The target is a YcfA family protein from the Microgenomates group.

Target sequence: MPHNPPLSYRDVIKILKNLGFTPARHASGSHETWKLLRSNRWYSVTVYFHGGQNFQLPPKTLKSMIEQSGFSPEEFYSAKKKKLK

Starting minibinder sequence: SEAERIIRAAGMTPKEFRALVLRLAREAKAEMRRTGTPLIIFGVTAVMNKVARESSASPKIQELIFDNLHQYLEELFARRRAAGLGGLALLDQ

Predicted complex (target, then binder):
């Protein structure tokens, strides 16, 4: 059974960068968009921000972010320590 | 406008772009409610996937289109929200 341990906002941003996502241009509001063109398809991940860098994301929101990324949970969590050159 | 130039470079008129975004947003309505994903993000991503499938634009050009389209729609919807229009109703105009 897949398990999605808690991640902070800072953790998610680090993961997205390591997976190759880049932030979209500025927009007003409480959301940040990160985008990636991969295998001729665009993926976008909406990152919801309400607290500081250490704010832990709600489990349902985190699951949705992982799904939006197009990566498996294993790949997503592995990117916490893995960086792209 | 720059957004119109970018949309036309992706092979669409502004009217066709609006219609595409509205259709895709309606089809994705349940997913948006489940995840809290903004309607604009669904629309931009869907248009950009059409660009990726149907255009020879380089990844760098596609990224530029993504960013400018996203900013344009966010600004448009911010103005319409200030005028008291609802979320999905913003796409029906």
């Amino acid at each position: 059974m897949p398990h999605n341990p808690p991640l902070s906002y800072r953790d998610v941003i680090k993961i997205l960068k390591n997976l190759g996502f880049t932030p979209a241009r500025h927009a007003s509001g409480s959301h940040e968009t990160w985008k990636l063109l991969r295998s001729n398809r665009w993926y976008s991940v909406t990152v919801y921000f309400h607290g500081g860098q250490n704010f832990q994301l709600p489990p349902k929101t985190l699951k949705s972010m992982i799904e939006q990324s197009g990566f498996s949970p294993e790949e997503f969590y592995s990117a916490k320590k893995k960086k792209l050159k | 406008s720059e957004a119109e130039r970018i949309i036309r470079a992706a092979g669409m008129t502004p009217k066709e772009f609006r219609a595409l975004v509205l259709r895709l947003a309606r089809e994705a309505k349940a997913e948006m409610r489940r995840t809290g994903t903004p309607l604009i993000i669904f629309g931009v991503t869907a248009v950009m996937n059409k660009v990726a499938r149907e255009s020879s634009a380089s990844p760098k050009i596609q990224e530029l289109i993504f960013d400018n389209l996203h900013q344009y729609l966010e600004e448009l919807f911010a103005r319409r929200r200030a005028a008291g229009l609802g979320g999905l109703a913003l796409l029906d105009q």

Every structure and every change in binding described here is a computational prediction, unconfirmed by measurement.

## Trial 1: Ala52→Leu

Ala52, in the binder's third helix, rests against the target's Asn40 and hydrogen-bonds to it through the backbone. If it becomes leucine, the complex is predicted to form about as readily, so the starting design remains the incumbent, the best so far.

Leu52 finds no lasting partner and the binder shifts. Its Thr37 loses a hydrogen bond to target Gln68, and its Pro38 leaves target Thr46, which suggests these contacts are dispensable.

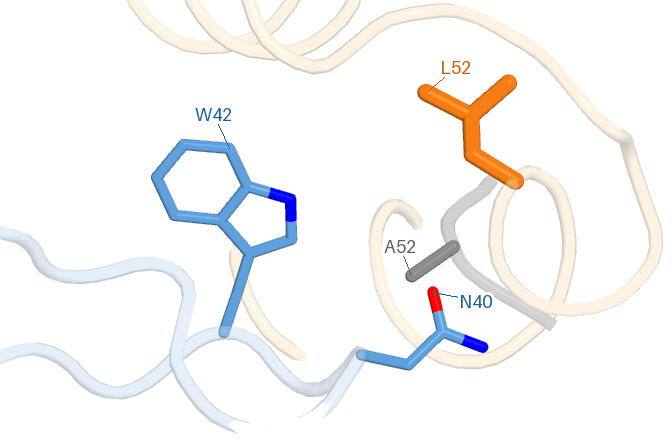
Ala52→Leu, with the old side chain in gray, the new one in orange, and target Asn40 and Trp42 in blue. Each close-up shows one of several predicted models, with close polar atoms joined by dashes; some don't hold up in repeat predictions, and the text doesn't count them.

## Trial 2: Asn49→Lys

Binder Asn49, also in helix 3, lies against the target's Trp42 and hydrogen-bonds to its backbone. The predicted outcome with lysine is a large loss of affinity, and the incumbent stays.

The variant cannot be placed reliably on the target. A short amide can meet a strand's backbone at a precise distance, which a long, charged lysine probably cannot reproduce.

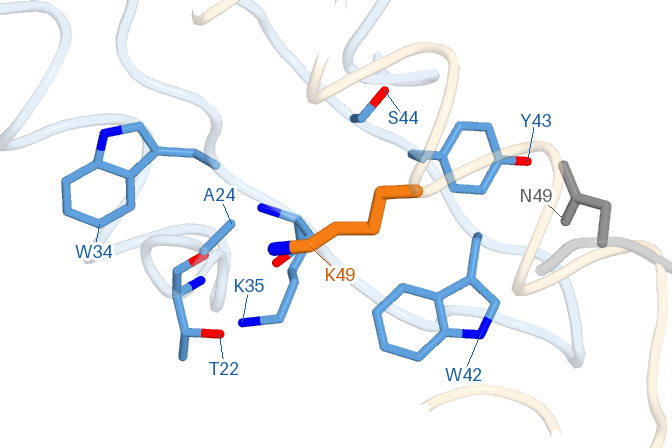
Asn49→Lys laid onto the earlier pose, near target Lys35, Trp42 and Ser44.

## Trial 3: Glu63→Leu

From binder helix 4, Glu63 forms a salt bridge with the target's Lys35, hydrogen-bonds to its Thr22 and touches its Trp42. Introduce leucine and what you get is a decline in predicted binding, so the swap is dropped.

No trustworthy pose emerges. One plausible cost is that leucine offers nothing polar to the charged tip of Lys35.

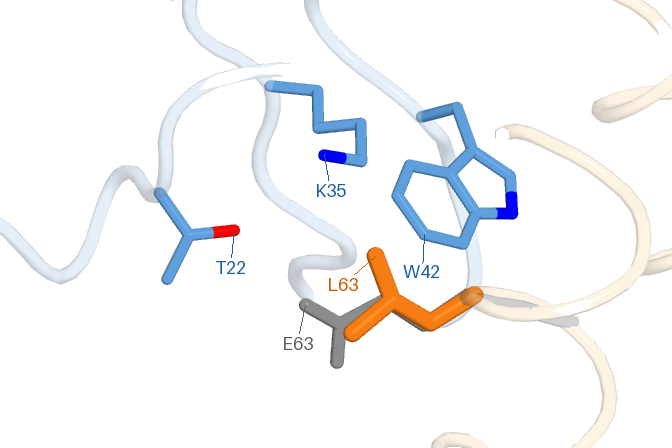
Glu63→Leu beside target Thr22, Lys35 and Trp42.

## Trial 4: Met48→Phe

Met48, in binder helix 3, leans on target Trp42. Our model suggests that phenylalanine here severely hinders recognition of the target, and methionine stays.

The bound arrangement is uncertain. Both side chains are hydrophobic, so shape is the likelier issue: methionine can bend around a tryptophan where a rigid ring may not fit.

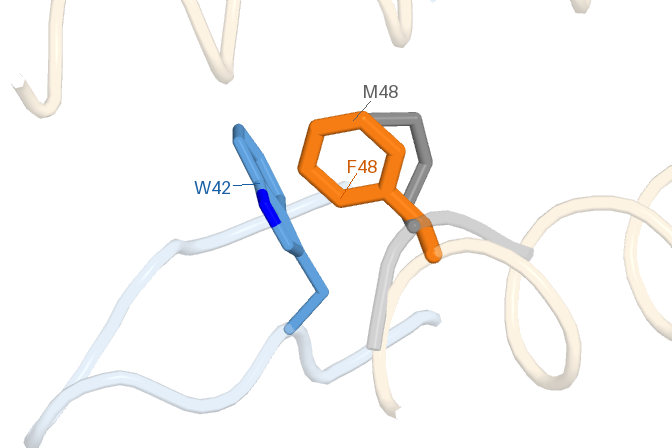
Met48→Phe next to target Trp42.

## Trial 5: Gln62→Ile

Gln62 reaches from binder helix 4 to touch target Trp42 and hydrogen-bond with it. If it becomes isoleucine, the complex is expected to form far less readily. The incumbent holds.

There is no dependable structure to inspect. Isoleucine cannot make the hydrogen bond and, perhaps more importantly, it branches near the backbone, where glutamine is slender.

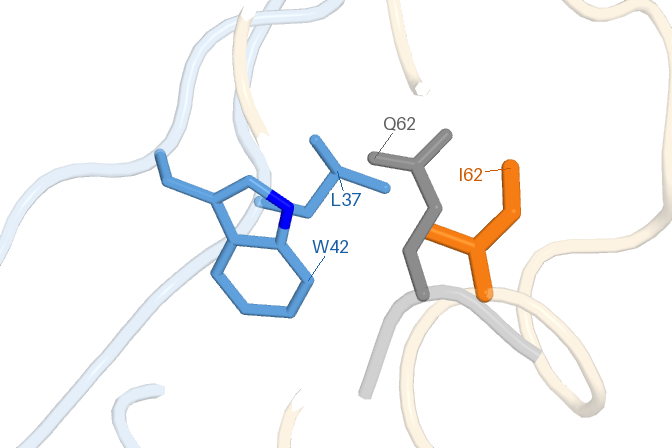
Gln62→Ile with target Leu37 and Trp42.

## Trial 6: Thr35→Asn and Asn49→Phe

Thr35, in binder helix 2, touches target Ser64, while Asn49 holds the backbone of target Trp42. The prediction for this pair is a steep loss of affinity, and neither swap is kept.

The model settles on no clear pose. Phenylalanine's inability to bond to that backbone is a reasonable suspect, though Thr35→Asn may contribute.

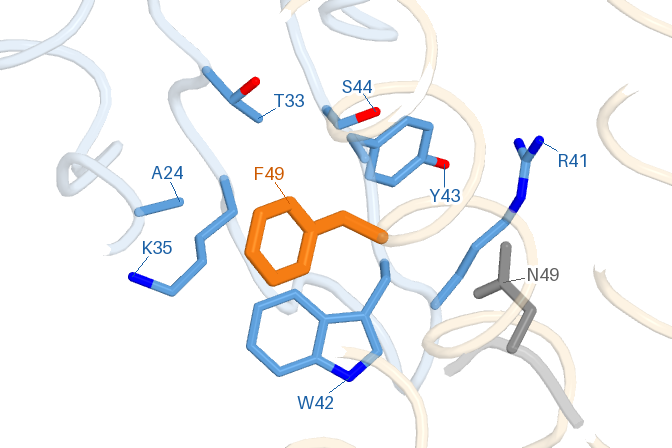
Asn49→Phe overlaid on the earlier pose, among target Lys35, Trp42 and Ser44.

## Trial 7: Ile41→Phe and Met48→Glu

Along binder helix 3, Ile41 meets target Thr33 and Met48 meets target Trp42. Make both swaps and you get a sharp decline in computed binding, leaving the incumbent in place.

The binder's placement becomes unreliable. A carboxylate is probably a poor substitute for methionine against tryptophan, but its effect cannot be separated from the added bulk at position 41.

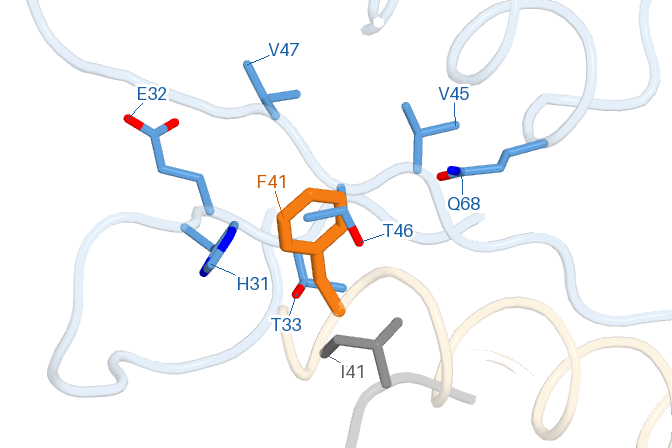
Ile41→Phe superimposed on the earlier pose, near target His31, Thr33 and Thr46.

## Trial 8: Pro59→Leu and Gln62→Met

In binder helix 4, Pro59 contacts target Leu37 and Gln62 hydrogen-bonds to target Trp42. Our model suggests that these swaps together leave recognition about the same, so neither is adopted.

Leu59 still meets Leu37, while Met62 only grazes Leu37 and Trp42. Elsewhere, binder Ile41 gains contact with target Ser44, and the hydrogen bonds to target Thr22 and Gln68 disappear. A flexible, unbranched chain may be tolerable at position 62 even without the hydrogen bond, although Leu59 could be compensating.

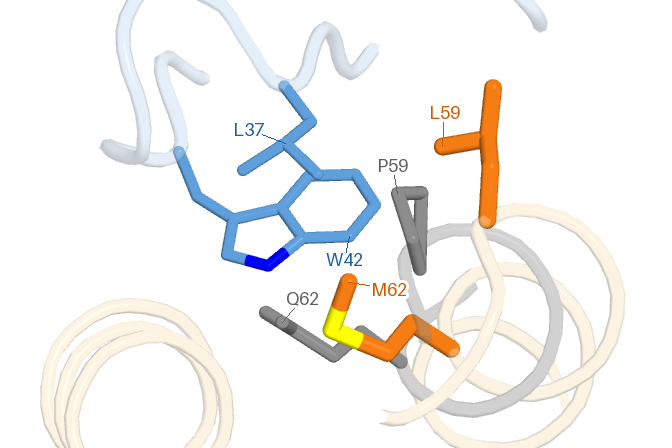
Pro59→Leu and Gln62→Met beside target Leu37 and Trp42.

## Trial 9: Asn49→Ile

This swap replaces the binder amide that bonds to the backbone of target Trp42 with a hydrocarbon of similar size. With isoleucine there, the complex is predicted to form far less readily, and Asn49 stays.

No convincing pose is found. Because isoleucine adds little bulk, the result points toward the missing hydrogen bond, though branching may also matter.

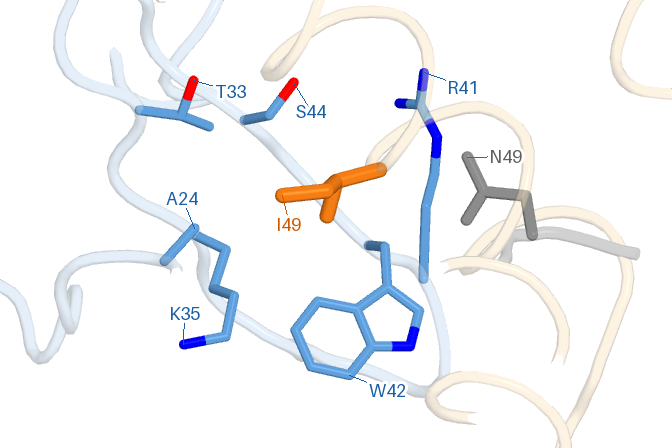
Asn49→Ile laid onto the earlier pose, with target Arg41, Trp42 and Ser44.

## Trial 10: Gln62→Trp

Here binder Gln62, a hydrogen-bonding neighbor of target Trp42, gives way to the largest side chain. The predicted outcome is a heavy loss of affinity, and the swap is discarded.

The model offers no firm geometry, but the space beside Trp42 may simply be too narrow for another indole ring.

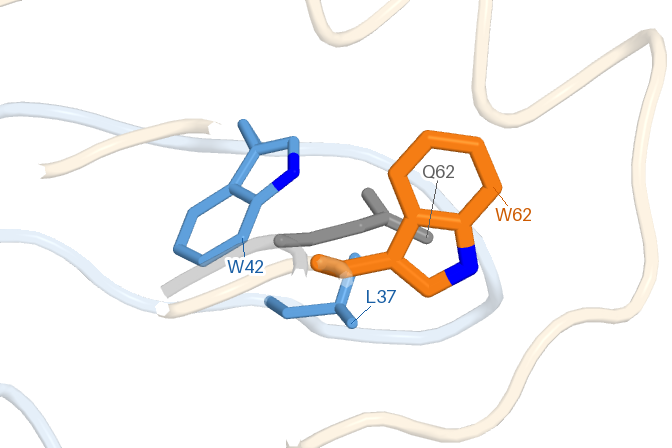
Gln62→Trp near target Leu37 and Trp42.

## Trial 11: Asn49→Trp and Asp67→Gln

Binder Asn49 bonds to target Trp42, while Asp67, in helix 4, touches target Arg25 and forms a salt bridge with target Lys35. Introduce both swaps and modelled binding falls steeply. The incumbent is unchanged.

The pose is unresolved. Removing a backbone partner and a negative charge together could hurt at either site.

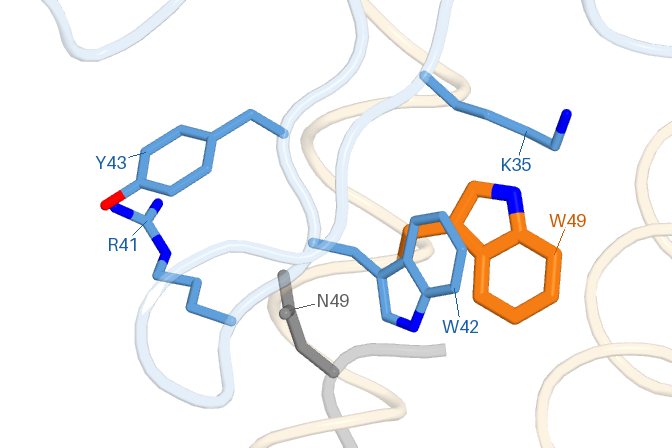
Asn49→Trp overlaid on the earlier pose, beside target Lys35, Arg41, Trp42 and Tyr43.

## Trial 12: Phe66→Gln

Phe66, in binder helix 4, nestles among the target's Ala24, Lys35 and Trp42. Our model suggests that glutamine greatly hinders recognition, so the ring stays.

No reliable complex results. Alanine, tryptophan and the carbon stem of lysine offer a largely nonpolar surface, which a smaller, polar glutamine probably covers poorly.

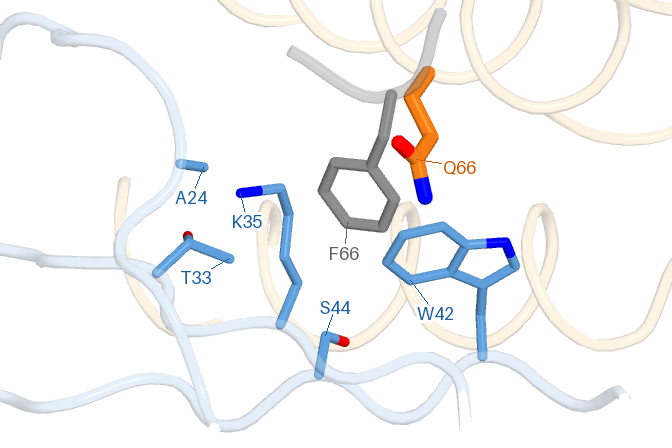
Phe66→Gln superimposed on the earlier pose, among target Ala24, Lys35 and Trp42.

## Trial 13: Glu63→Ser

Binder Glu63 pairs its charge with target Lys35 and also reaches target Thr22 and Trp42. If it shrinks to serine, the complex is expected to form about as readily. The incumbent stands.

Ser63 hydrogen-bonds to Lys35 through both side chain and backbone. Set beside the leucine result, this suggests that a polar group is enough and the salt bridge is optional.

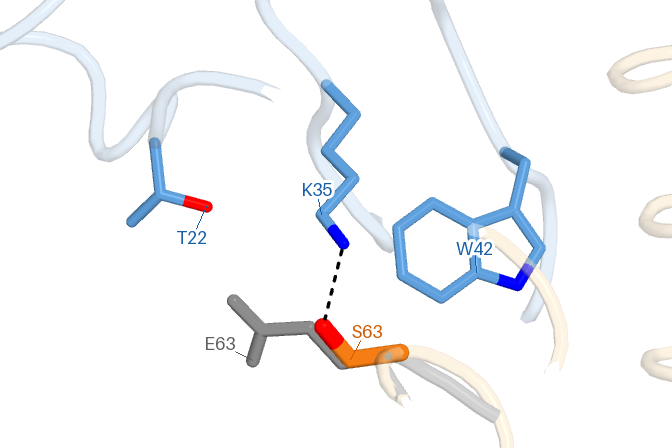
Glu63→Ser with target Thr22, Lys35 and Trp42.

## Trial 14: Phe66→Trp

This swap enlarges the binder ring that sits against target Ala24, Lys35 and Trp42. The predicted outcome is a gain of affinity, and the variant becomes the incumbent.

Trp66 keeps the same partners, and its broader ring probably covers them more fully. That apparently outweighs the contacts that binder Thr37, Pro38 and Thr45 lose with target Gln68, Thr46 and Trp42, respectively.

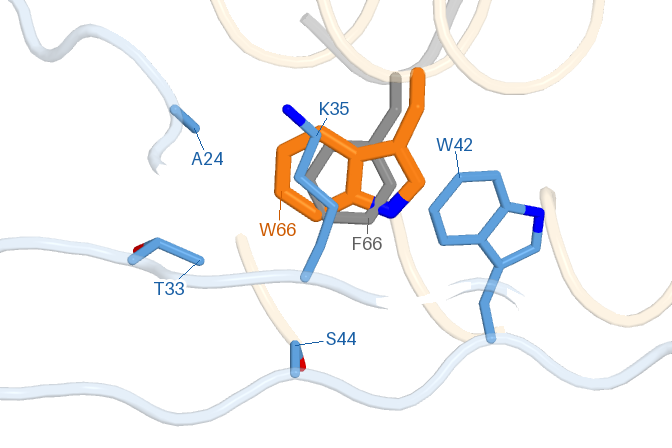
Phe66→Trp among target Ala24, Thr33, Lys35, Trp42 and Ser44.

## Trial 15: Glu74→Gln

In the new incumbent, Glu74, farther along helix 4, touches and hydrogen-bonds to target His26. Put in glutamine and you get a decline in predicted binding, so Glu74 is retained.

Gln74 merely brushes target Arg25, and binder His70 loses its hold on His26 and the Arg25 backbone. Binder residues 34 to 36 gain contacts, including a salt bridge to target Glu67, but these do not seem to compensate. The carboxylate may help secure helix 4 against the loop carrying His26.

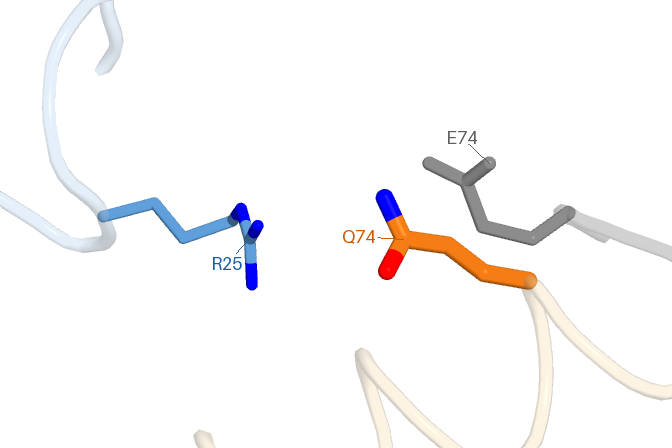
Glu74→Gln near target Arg25, with the old binder laid onto the new pose.

## Trial 16: Met48→Lys and Gln62→Leu

Binder Met48 and Gln62 both contact target Trp42, and Gln62 also touches target Leu37. Our model suggests that the double swap strongly hinders recognition, and it is set aside.

The binder has no well-defined placement. A charge at 48 or a branched chain at 62 could each disturb the fit around Trp42.

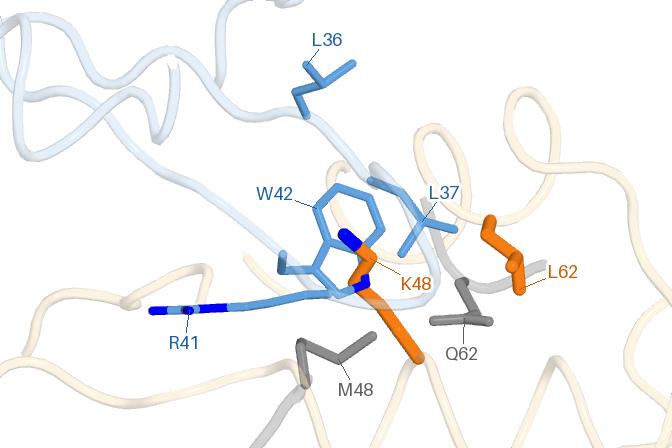
Met48→Lys and Gln62→Leu overlaid on the earlier pose, near target Leu37 and Trp42.

## Trial 17: Gln71→Glu

Gln71, in binder helix 4, has no consistent contact with the target. If it becomes glutamate, the complex is predicted to form more readily. Glu71 joins Trp66 in a new incumbent.

Glu71 forms a salt bridge with target Arg25 and touches target His26. Binder Asp67 and Asn68 also engage Arg25, although His70 loses contacts with that loop. Since the side chain hardly changes size, charge pairing is the likely benefit.

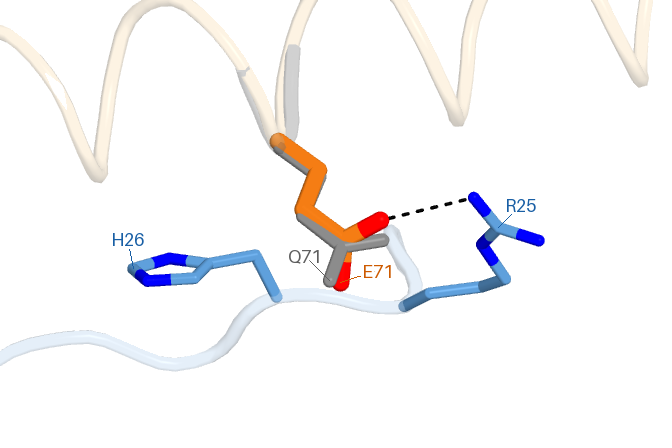
Gln71→Glu beside target Arg25 and His26.

## Trial 18: Glu63→Thr and Trp66→Tyr

Binder Glu63 contacts target Thr22, Lys35 and Trp42, while Trp66 now lies across target Ala24, Thr33, Lys35 and Trp42. Introduce both swaps and you get an improvement in computed binding. Both enter the incumbent alongside Glu71.

Thr63 only skims Lys35 and Trp42. Tyr66 stays against Ala24, Lys35 and Trp42 and adds a hydrogen bond to target Ser44, which binder Ile41 no longer touches. Binder His70 regains its loop contacts, and Ala52 its bond to target Asn40. Tyrosine's combination of ring and hydroxyl is an appealing explanation, but neither swap is tested alone.

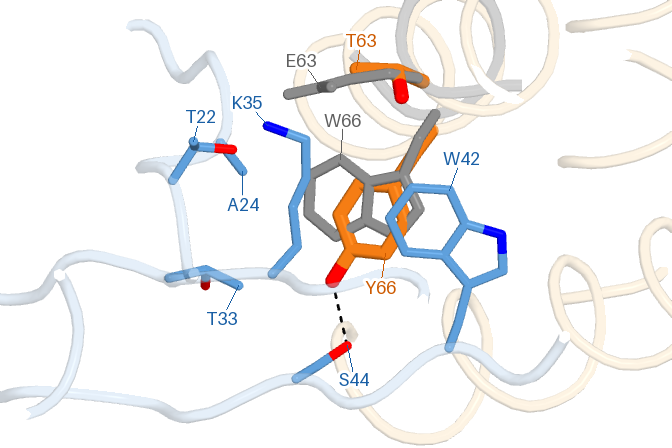
Glu63→Thr and Trp66→Tyr with target Thr22, Ala24, Lys35, Trp42 and Ser44.

## Trial 19: Ile41→Arg

Ile41, in binder helix 3, rests on target Thr33. Our model suggests that arginine has little effect on recognition, and the incumbent stays.

Arg41 stretches across target Thr33, Ser44, Val45, Thr46 and Gln68, hydrogen-bonding to Thr46, and binder Thr45 again touches target Trp42. However, binder Tyr66 loses its bond to Ser44. That loss, or the cost of pinning down a long, charged chain, may cancel the gains.

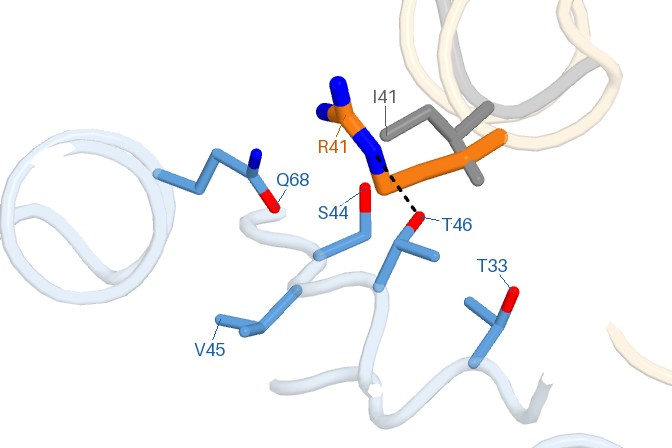
Ile41→Arg alongside target Thr33, Ser44, Val45, Thr46 and Gln68.

## The resulting design

The best design overall comes from trial 18 and carries Glu63→Thr, Phe66→Tyr and Gln71→Glu. It is predicted to bind far better than the starting design, and its interface is modelled with confidence.

Final sequence: SEAERIIRAAGMTPKEFRALVLRLAREAKAEMRRTGTPLIIFGVTAVMNKVARESSASPKIQTLIYDNLHEYLEELFARRRAAGLGGLALLDQ

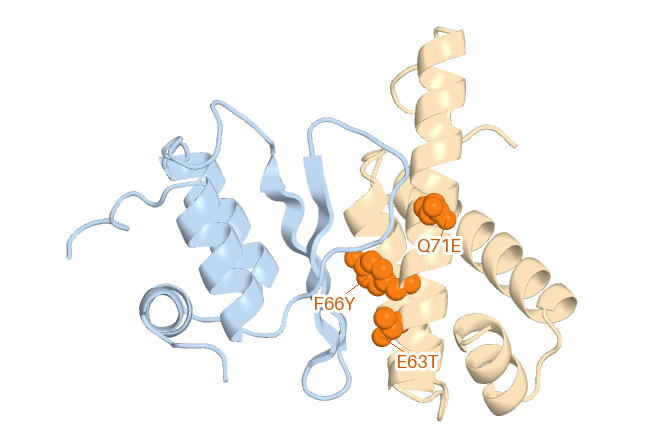
The whole final complex, with the target in pale blue, the binder in pale orange, and the changed side chains Thr63, Tyr66 and Glu71 as orange spheres.

## What this target wants

The predictions favor a binder whose third and fourth helices fit closely around target Trp42. That means asparagine at binder position 49 to bond with the target backbone, flexible methionine at 48, and a slender chain such as glutamine at 62. Position 66 calls for an aromatic ring against target Ala24, Lys35 and Trp42. Tryptophan outperforms phenylalanine in the model, and tyrosine, which also bonds to target Ser44, does better still when paired with Thr63.

They also favor acidic side chains along helix 4: Asp67 facing target Lys35, Glu71 facing target Arg25, and Glu74 near target His26 and His31. Single swaps support the glutamates, while the case for Asp67 rests mainly on its contacts. Position 63 accepts small polar residues, and positions 41 and 52 tolerate arginine and leucine, respectively, without predicted benefit.

The predictions argue against replacing Asn49, removing the ring at 66, neutralizing Glu74, or placing leucine at 63, phenylalanine at 48, or a branched or bulky residue at 62. Charge at 48 also looks unfavorable, though it appears only in double swaps.